The target was PorB, a subunit of bacterial pyruvate synthase. The site was a helical face with an adjoining strand and loops, and the binder was a 122-residue nanobody. All structures and binding outcomes here were predicted from models, and none was measured.

Target sequence: MIAAHDVPYVAQTTFVQNFKDLHIKSEKAIYTPGAAFLNIMAPCPRGWRYATPDIMEICKLGVETCYWPLFEVAEGKWILNYEPKKKLPIEEFLRPQGRFKHMFKKENEYLIEEFQKEVDRRWEELLFKCSR

Starting nanobody: QVQLQESGGGLVQAGGSLRLSCAASGSSFDFFLMGWYRQAPGKEREFVATIFFFGITFYADSVKGRFTISRDNAKNTVYLQMNSLKPEDTAVYYCAVLGIGPGGFGRLRTYWGQGTQVTVSS

Numbering is sequential along each chain, with no antibody scheme. At the start, the nanobody's CDR2 covered target F19, L22 and H23, its framework met target E27, I30 and Y31, and CDR3 reached the strand around target L38. CDR1 and CDR2 also touched target W48 and R49. Each mutant was made from the best design so far, called the template. All mutations were in the binder.

## Mutant 1: F52M+F58D+I100V

In CDR2, F52 lay against target L22 and H23, and F58 against target F19, K20 and H23. In CDR3, I100 only grazed target W48. F52M+F58D+I100V was predicted to weaken binding greatly. No reliable pose emerged. Losing two rings and placing a carboxylate beside target F19 probably disrupted packing, but the individual costs could not be separated.

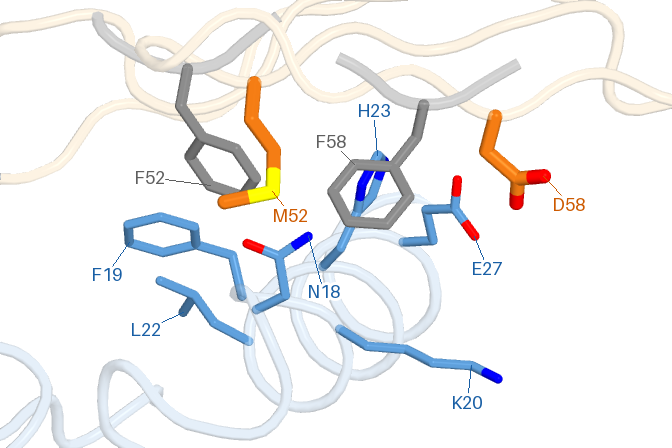
F52M and F58D are shown near target F19, K20, L22 and H23, with old side chains gray, new ones orange and target residues blue. These views use one predicted model apiece and draw its polar contacts as dashes; the description keeps to bonds found in a majority of the models.

## Mutant 2: F53N+F58G+G106V

Binder F53 rested on target W48 and R49, F58 covered the patch around target F19, and G106 brushed target F37 and L38. For this mutant, predicted affinity fell far below the template's. Its placement was too uncertain to read contacts. Glycine leaves no side chain and asparagine is small and polar, so lost aromatic packing was a plausible cause.

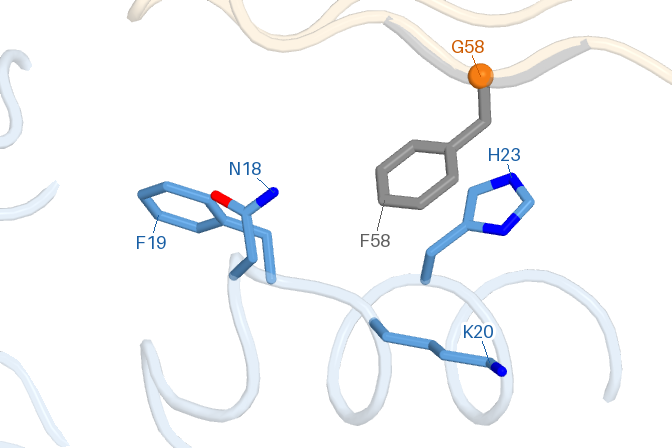
F58G is laid onto the template's pose beside target N18, F19, K20 and H23.

## Mutant 3: F58D+I100V+F105W

Binder F58 touched target F19, K20 and H23, I100 skimmed target W48, and F105 sat on target I40. With these three mutations, the binder was expected to hold the target much more loosely. The model settled on no dependable arrangement. F58 had been replaced in every mutant so far, which suggested that its ring mattered, although the bulkier W105 could also have contributed.

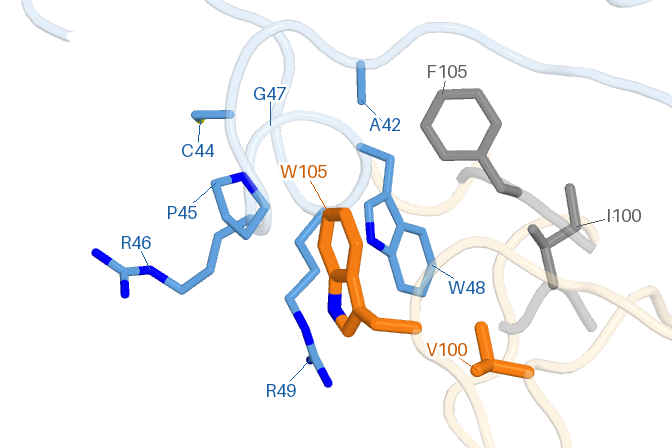
F105W and I100V are laid onto the template's pose near target A42 and C44 through R49.

## Mutant 4: L33R+I100T+L108M

Binder L33 lightly touched target S26 and I30, I100 lay at the edge of target W48, and L108 packed against target L38. Computed affinity following L33R+I100T+L108M turned out far lower. There was no trustworthy pose to explain this, though a long, charged arginine may have been hard to accommodate near target I30.

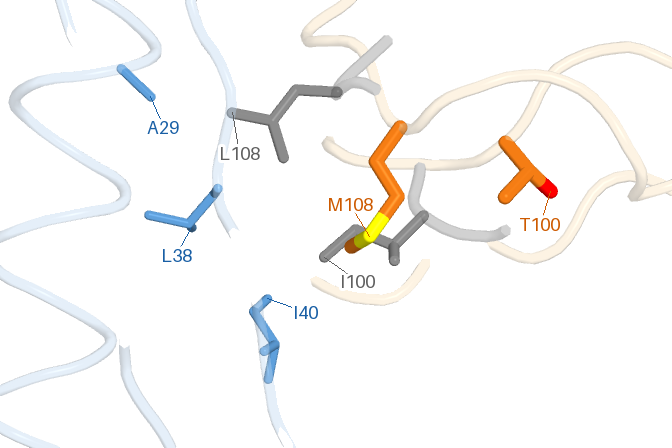
L108M and I100T are laid onto the template's pose with target A29, L38 and I40.

## Mutant 5: F52L+F54Y+R107P

Binder F52 contacted target L22 and H23, F54 contacted target F19 and A51, and R107 leaned on target F37. Computationally, this mutant bound very unfavorably compared with the template. It could not be placed reliably. Leucine lacks a flat ring, tyrosine adds a hydroxyl and proline restricts the backbone, so any of the three might have interfered.

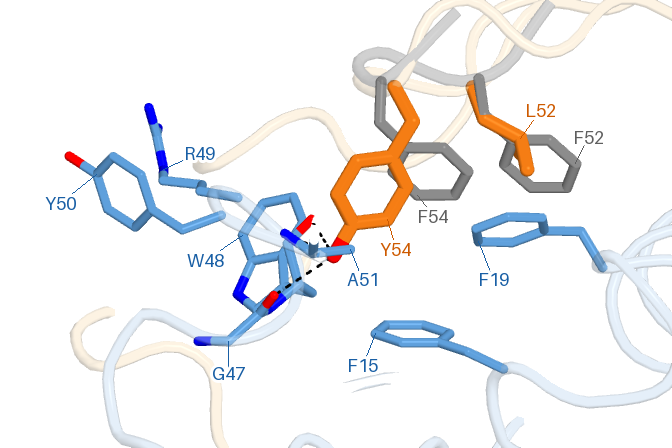
F54Y and F52L are shown with target F15, F19, W48 and A51.

## Mutant 6: F53M+F54E+F58Y

These three CDR2 rings spanned the target from W48, R49 and A51 across to F19, K20 and H23. F53M+F54E+F58Y sharply weakened predicted binding. No convincing complex was obtained. The chemistry suggested that methionine and a charged glutamate were poor substitutes for flat nonpolar rings, while the effect of Y58 remained unknown.

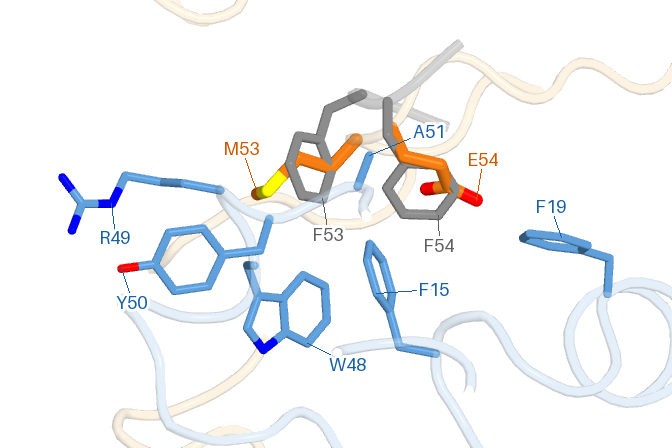
F54E and F53M are shown with target F19, W48, R49 and A51.

## Mutant 7: I56V

I56, in CDR2, packed against target F19. For the I56V mutant, predicted affinity rose relative to the template, and it became the new template.

Valine, one carbon shorter, still reached target F19. Binder F52 gained contact with target S26, and binder L98 with target A29. Meanwhile, binder D30 lost its packing on target W48 and its salt bridge to target R49, and binder F53 also left R49. The smaller side chain may have let the nanobody settle toward the helix at the expense of the loop.

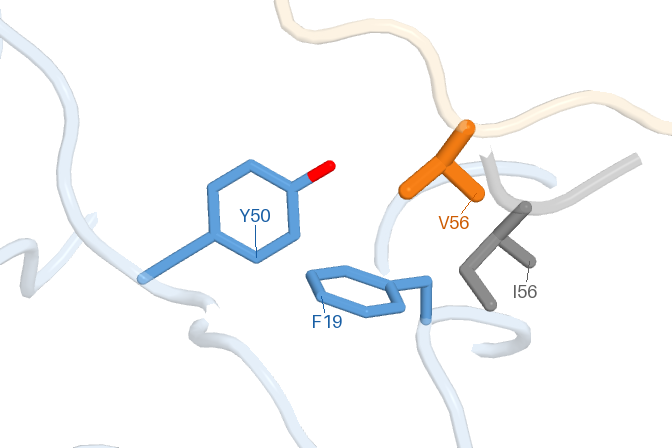
I56V is shown beside target F19 and Y50.

## Mutant 8: F52I+G106N+L108F

In the I56V template, binder F52 touched target L22, H23 and S26. Binder G106 and L108 made backbone hydrogen bonds to target L38 and A36, respectively, and L108 also packed against target L38. Once F52I+G106N+L108F was introduced, the modelled binder held the target much more loosely.

I52 now met target F19, N106 only brushed the strand, and F108 moved to target I40. Both backbone bonds disappeared, as did binder F58's contact with target K20. The fit seemed disturbed at both helix and strand.

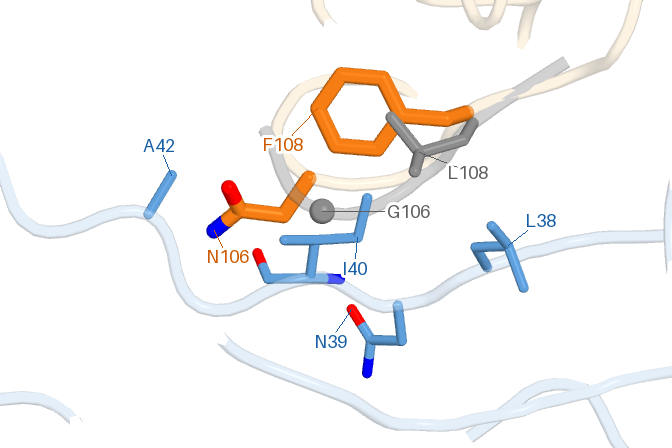
L108F and G106N are shown near target L38, N39 and I40, with the old binder laid onto the new pose.

## Mutant 9: F52L+F53S+L108F

Binder F52 sat on the target helix, F53 on target W48, and L108 along target A36 and L38. Predicted affinity after these mutations came out much lower. The pose was unresolved, but removing two neighboring CDR2 rings, one in exchange for a small polar serine, probably sacrificed considerable packing.

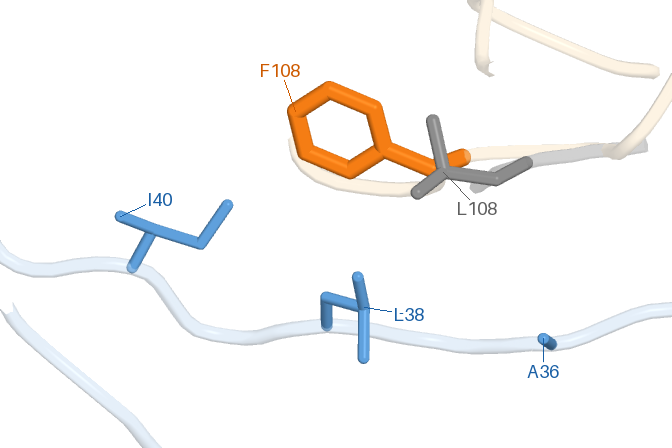
L108F is shown with target A36, L38 and I40.

## Mutant 10: F52L+R107K+L108F

Here the same mutations at binder F52 and L108 accompanied a change at R107, which rested on target F37. In the calculation, this mutant bound unfavorably compared with the template.

K107 kept the contact with target F37, and F108 kept its strand contacts while adding target I40. L52, however, left target L22, H23 and S26 for F19, making it the likeliest liability. The loss was milder than in mutant 9, consistent with a benefit from keeping binder F53.

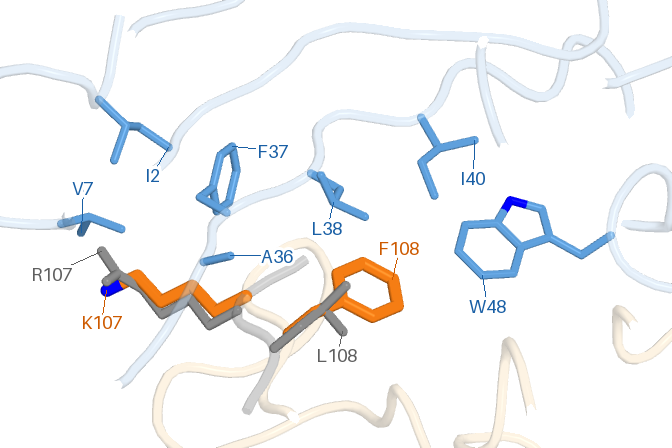
L108F and R107K are shown with target A36, F37, L38 and I40.

## Mutant 11: F54Y

Binder F54 lay against target F19 and W48. F54Y alone was predicted to weaken binding greatly.

The tyrosine kept both contacts, added target Y50 and A51, and hydrogen-bonded to the backbone of target G47 and W48. The salt bridge from binder D30 to target R49 returned, while binder G106 lost its bond to target L38. These contacts did not readily explain so large a loss. Perhaps leaning toward the loop compromised the fit elsewhere.

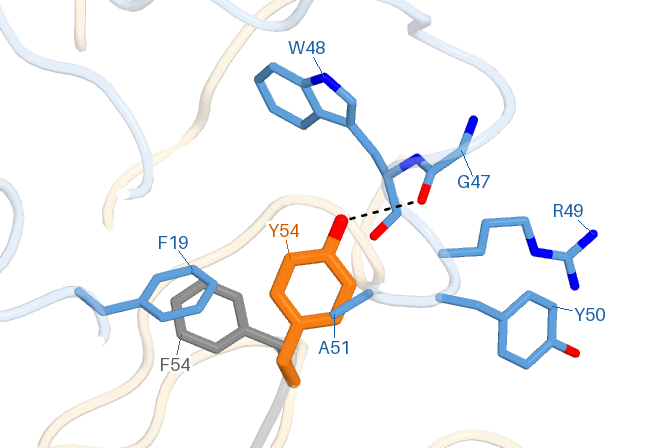
F54Y is shown near target F19 and G47 through A51, with the old binder laid onto the new pose.

## Mutant 12: F52H

Binder F52 covered target L22, H23 and S26. For F52H, computed affinity dropped far below the template's. No reliable pose remained. Histidine is aromatic but smaller and more polar, so this single mutation suggested that the helix needed phenylalanine's hydrophobic surface as well as its flatness.

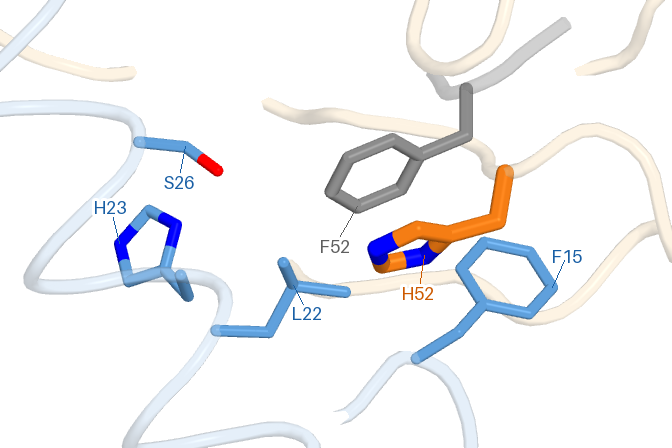
F52H is shown with target F15, L22, H23 and S26.

## Mutant 13: F32M

F32, in CDR1, bridged target L22 on the helix and I40 on the strand. With F32M in place, the binder was predicted to bind far more loosely.

Methionine retained both contacts and added target W48, and binder D30 regained its salt bridge. However, binder F52 lost target S26, L98 lost target A29, and G106 lost its bond to target L38. A flexible chain may have supported the surrounding interface less well than a rigid ring.

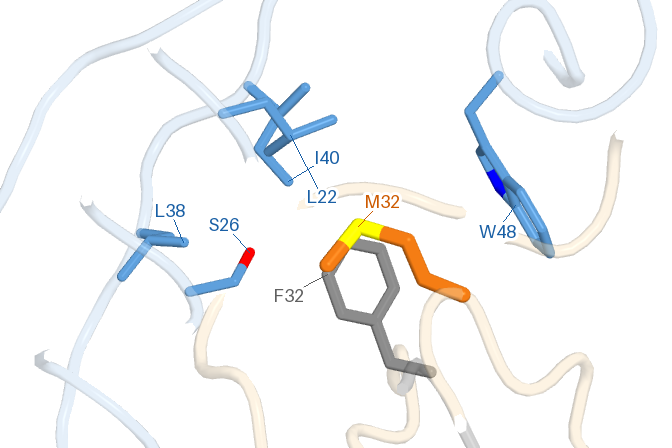
F32M is shown with target L22, S26, L38, I40 and W48.

## Mutant 14: G106I

G106, in CDR3, made a backbone hydrogen bond with target L38. Modelled affinity following G106I turned out lower. I106 gave up that bond and packed against target W48, while binder F105 picked up target N39. A bulky, branched residue probably disfavored the loop shape that glycine allowed.

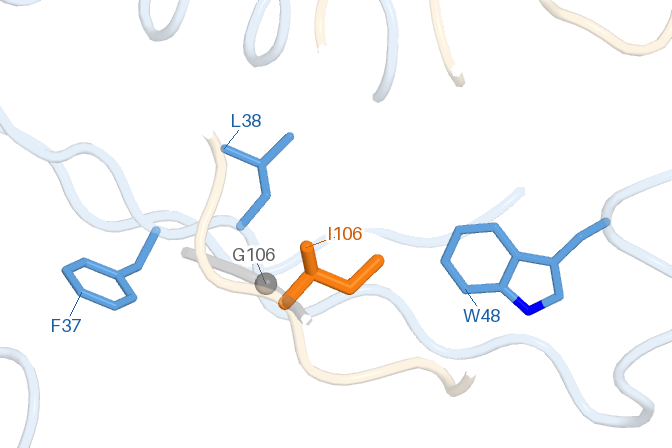
G106I is shown with target F37, L38 and W48.

## Mutant 15: F29Y+G101E+T110S

Binder F29 and G101 had no persistent target contacts. Binder T110 packed against target I30 and hydrogen-bonded to the backbone of target A29 and I30. Computationally, this mutant bound favorably compared with the template, and all three mutations were carried forward with I56V.

Y29 still made no steady contact, and E101 only grazed target A35. S110 kept the packing and bond to target I30 but lost the bond to A29. Binder R109 gained target G34 and binder W112 gained target Y31, while binder R107 loosened from target F37. CDR3 may have resettled, but no single mutation could be credited.

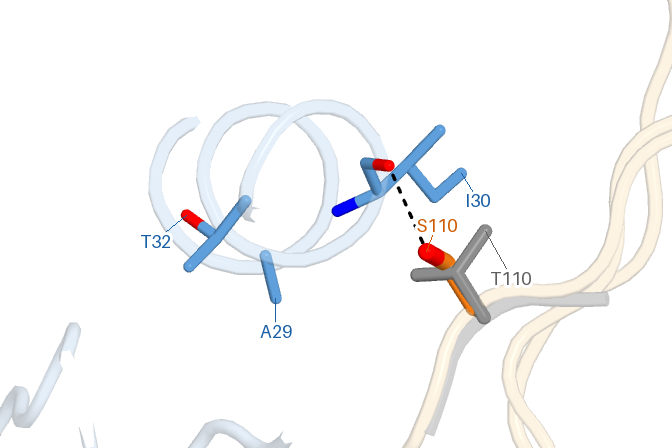
T110S is shown with target A29, I30 and T32.

## Mutant 16: P102R+F105S+R107L

In CDR3, P102 had no steady target contact, F105 now rested on target W48, and R107 skimmed target V7, A35, A36 and F37. P102R+F105S+R107L improved predicted binding, and all three were kept.

L107 packed against target V7, A35 and F37, whereas R102 and S105 made no lasting contacts. Binder Y37 gained a hydrogen bond to target E27, and binder G106 lost its bond to target L38, so that bond was apparently dispensable. Leucine's match to a nonpolar patch was the simplest explanation, although it was never tested alone.

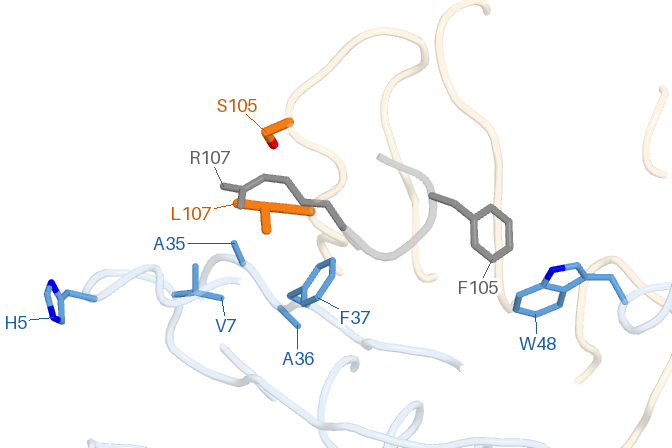
R107L and F105S are shown with target V7, A35, F37 and W48.

## What the predictions favored

The best design carried F29Y+I56V+G101E+P102R+F105S+R107L+T110S and was predicted to bind far better than the starting nanobody.

Final sequence: QVQLQESGGGLVQAGGSLRLSCAASGSSYDFFLMGWYRQAPGKEREFVATIFFFGVTFYADSVKGRFTISRDNAKNTVYLQMNSLKPEDTAVYYCAVLGIERGGSGLLRSYWGQGTQVTVSS

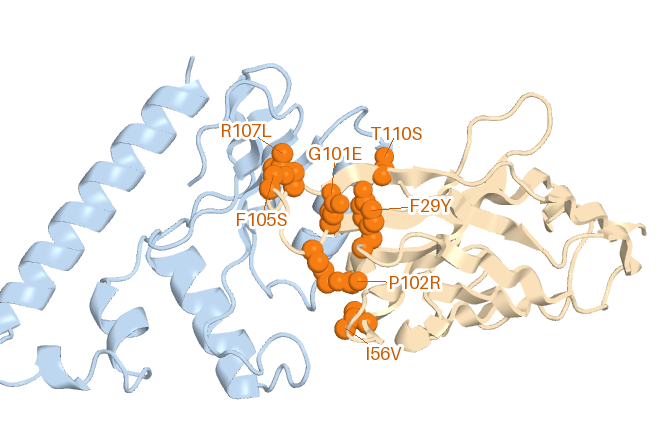
The final complex is shown with the target pale blue, the binder pale orange and side chains differing from the start as orange spheres.

The predictions favored a phenylalanine-rich surface over the target's F19, L22, H23 and W48. Single mutations supported binder F32, F52 and F54, while the evidence for F53 and F58 came only from combinations. Beside these rings, valine suited position 56 better than isoleucine. Binder Y37, F47, T50, L98 and W112, never varied, completed the cover of the helix, with Y37 and T50 hydrogen-bonding to target E27 and H23.

In CDR3, the favored design placed leucine at 107 against target V7, A35 and F37, kept L108 against target L38 with a backbone bond to target A36, and used a small hydroxyl residue at 110 beside target I30.

The models argued against smaller, more flexible or more polar replacements for the central phenylalanines, and against bulk at binder position 106. Extra contacts around target W48 and R49, even a salt bridge, did not guarantee better predicted binding and seemed a poor trade for the fit along the helix and strand.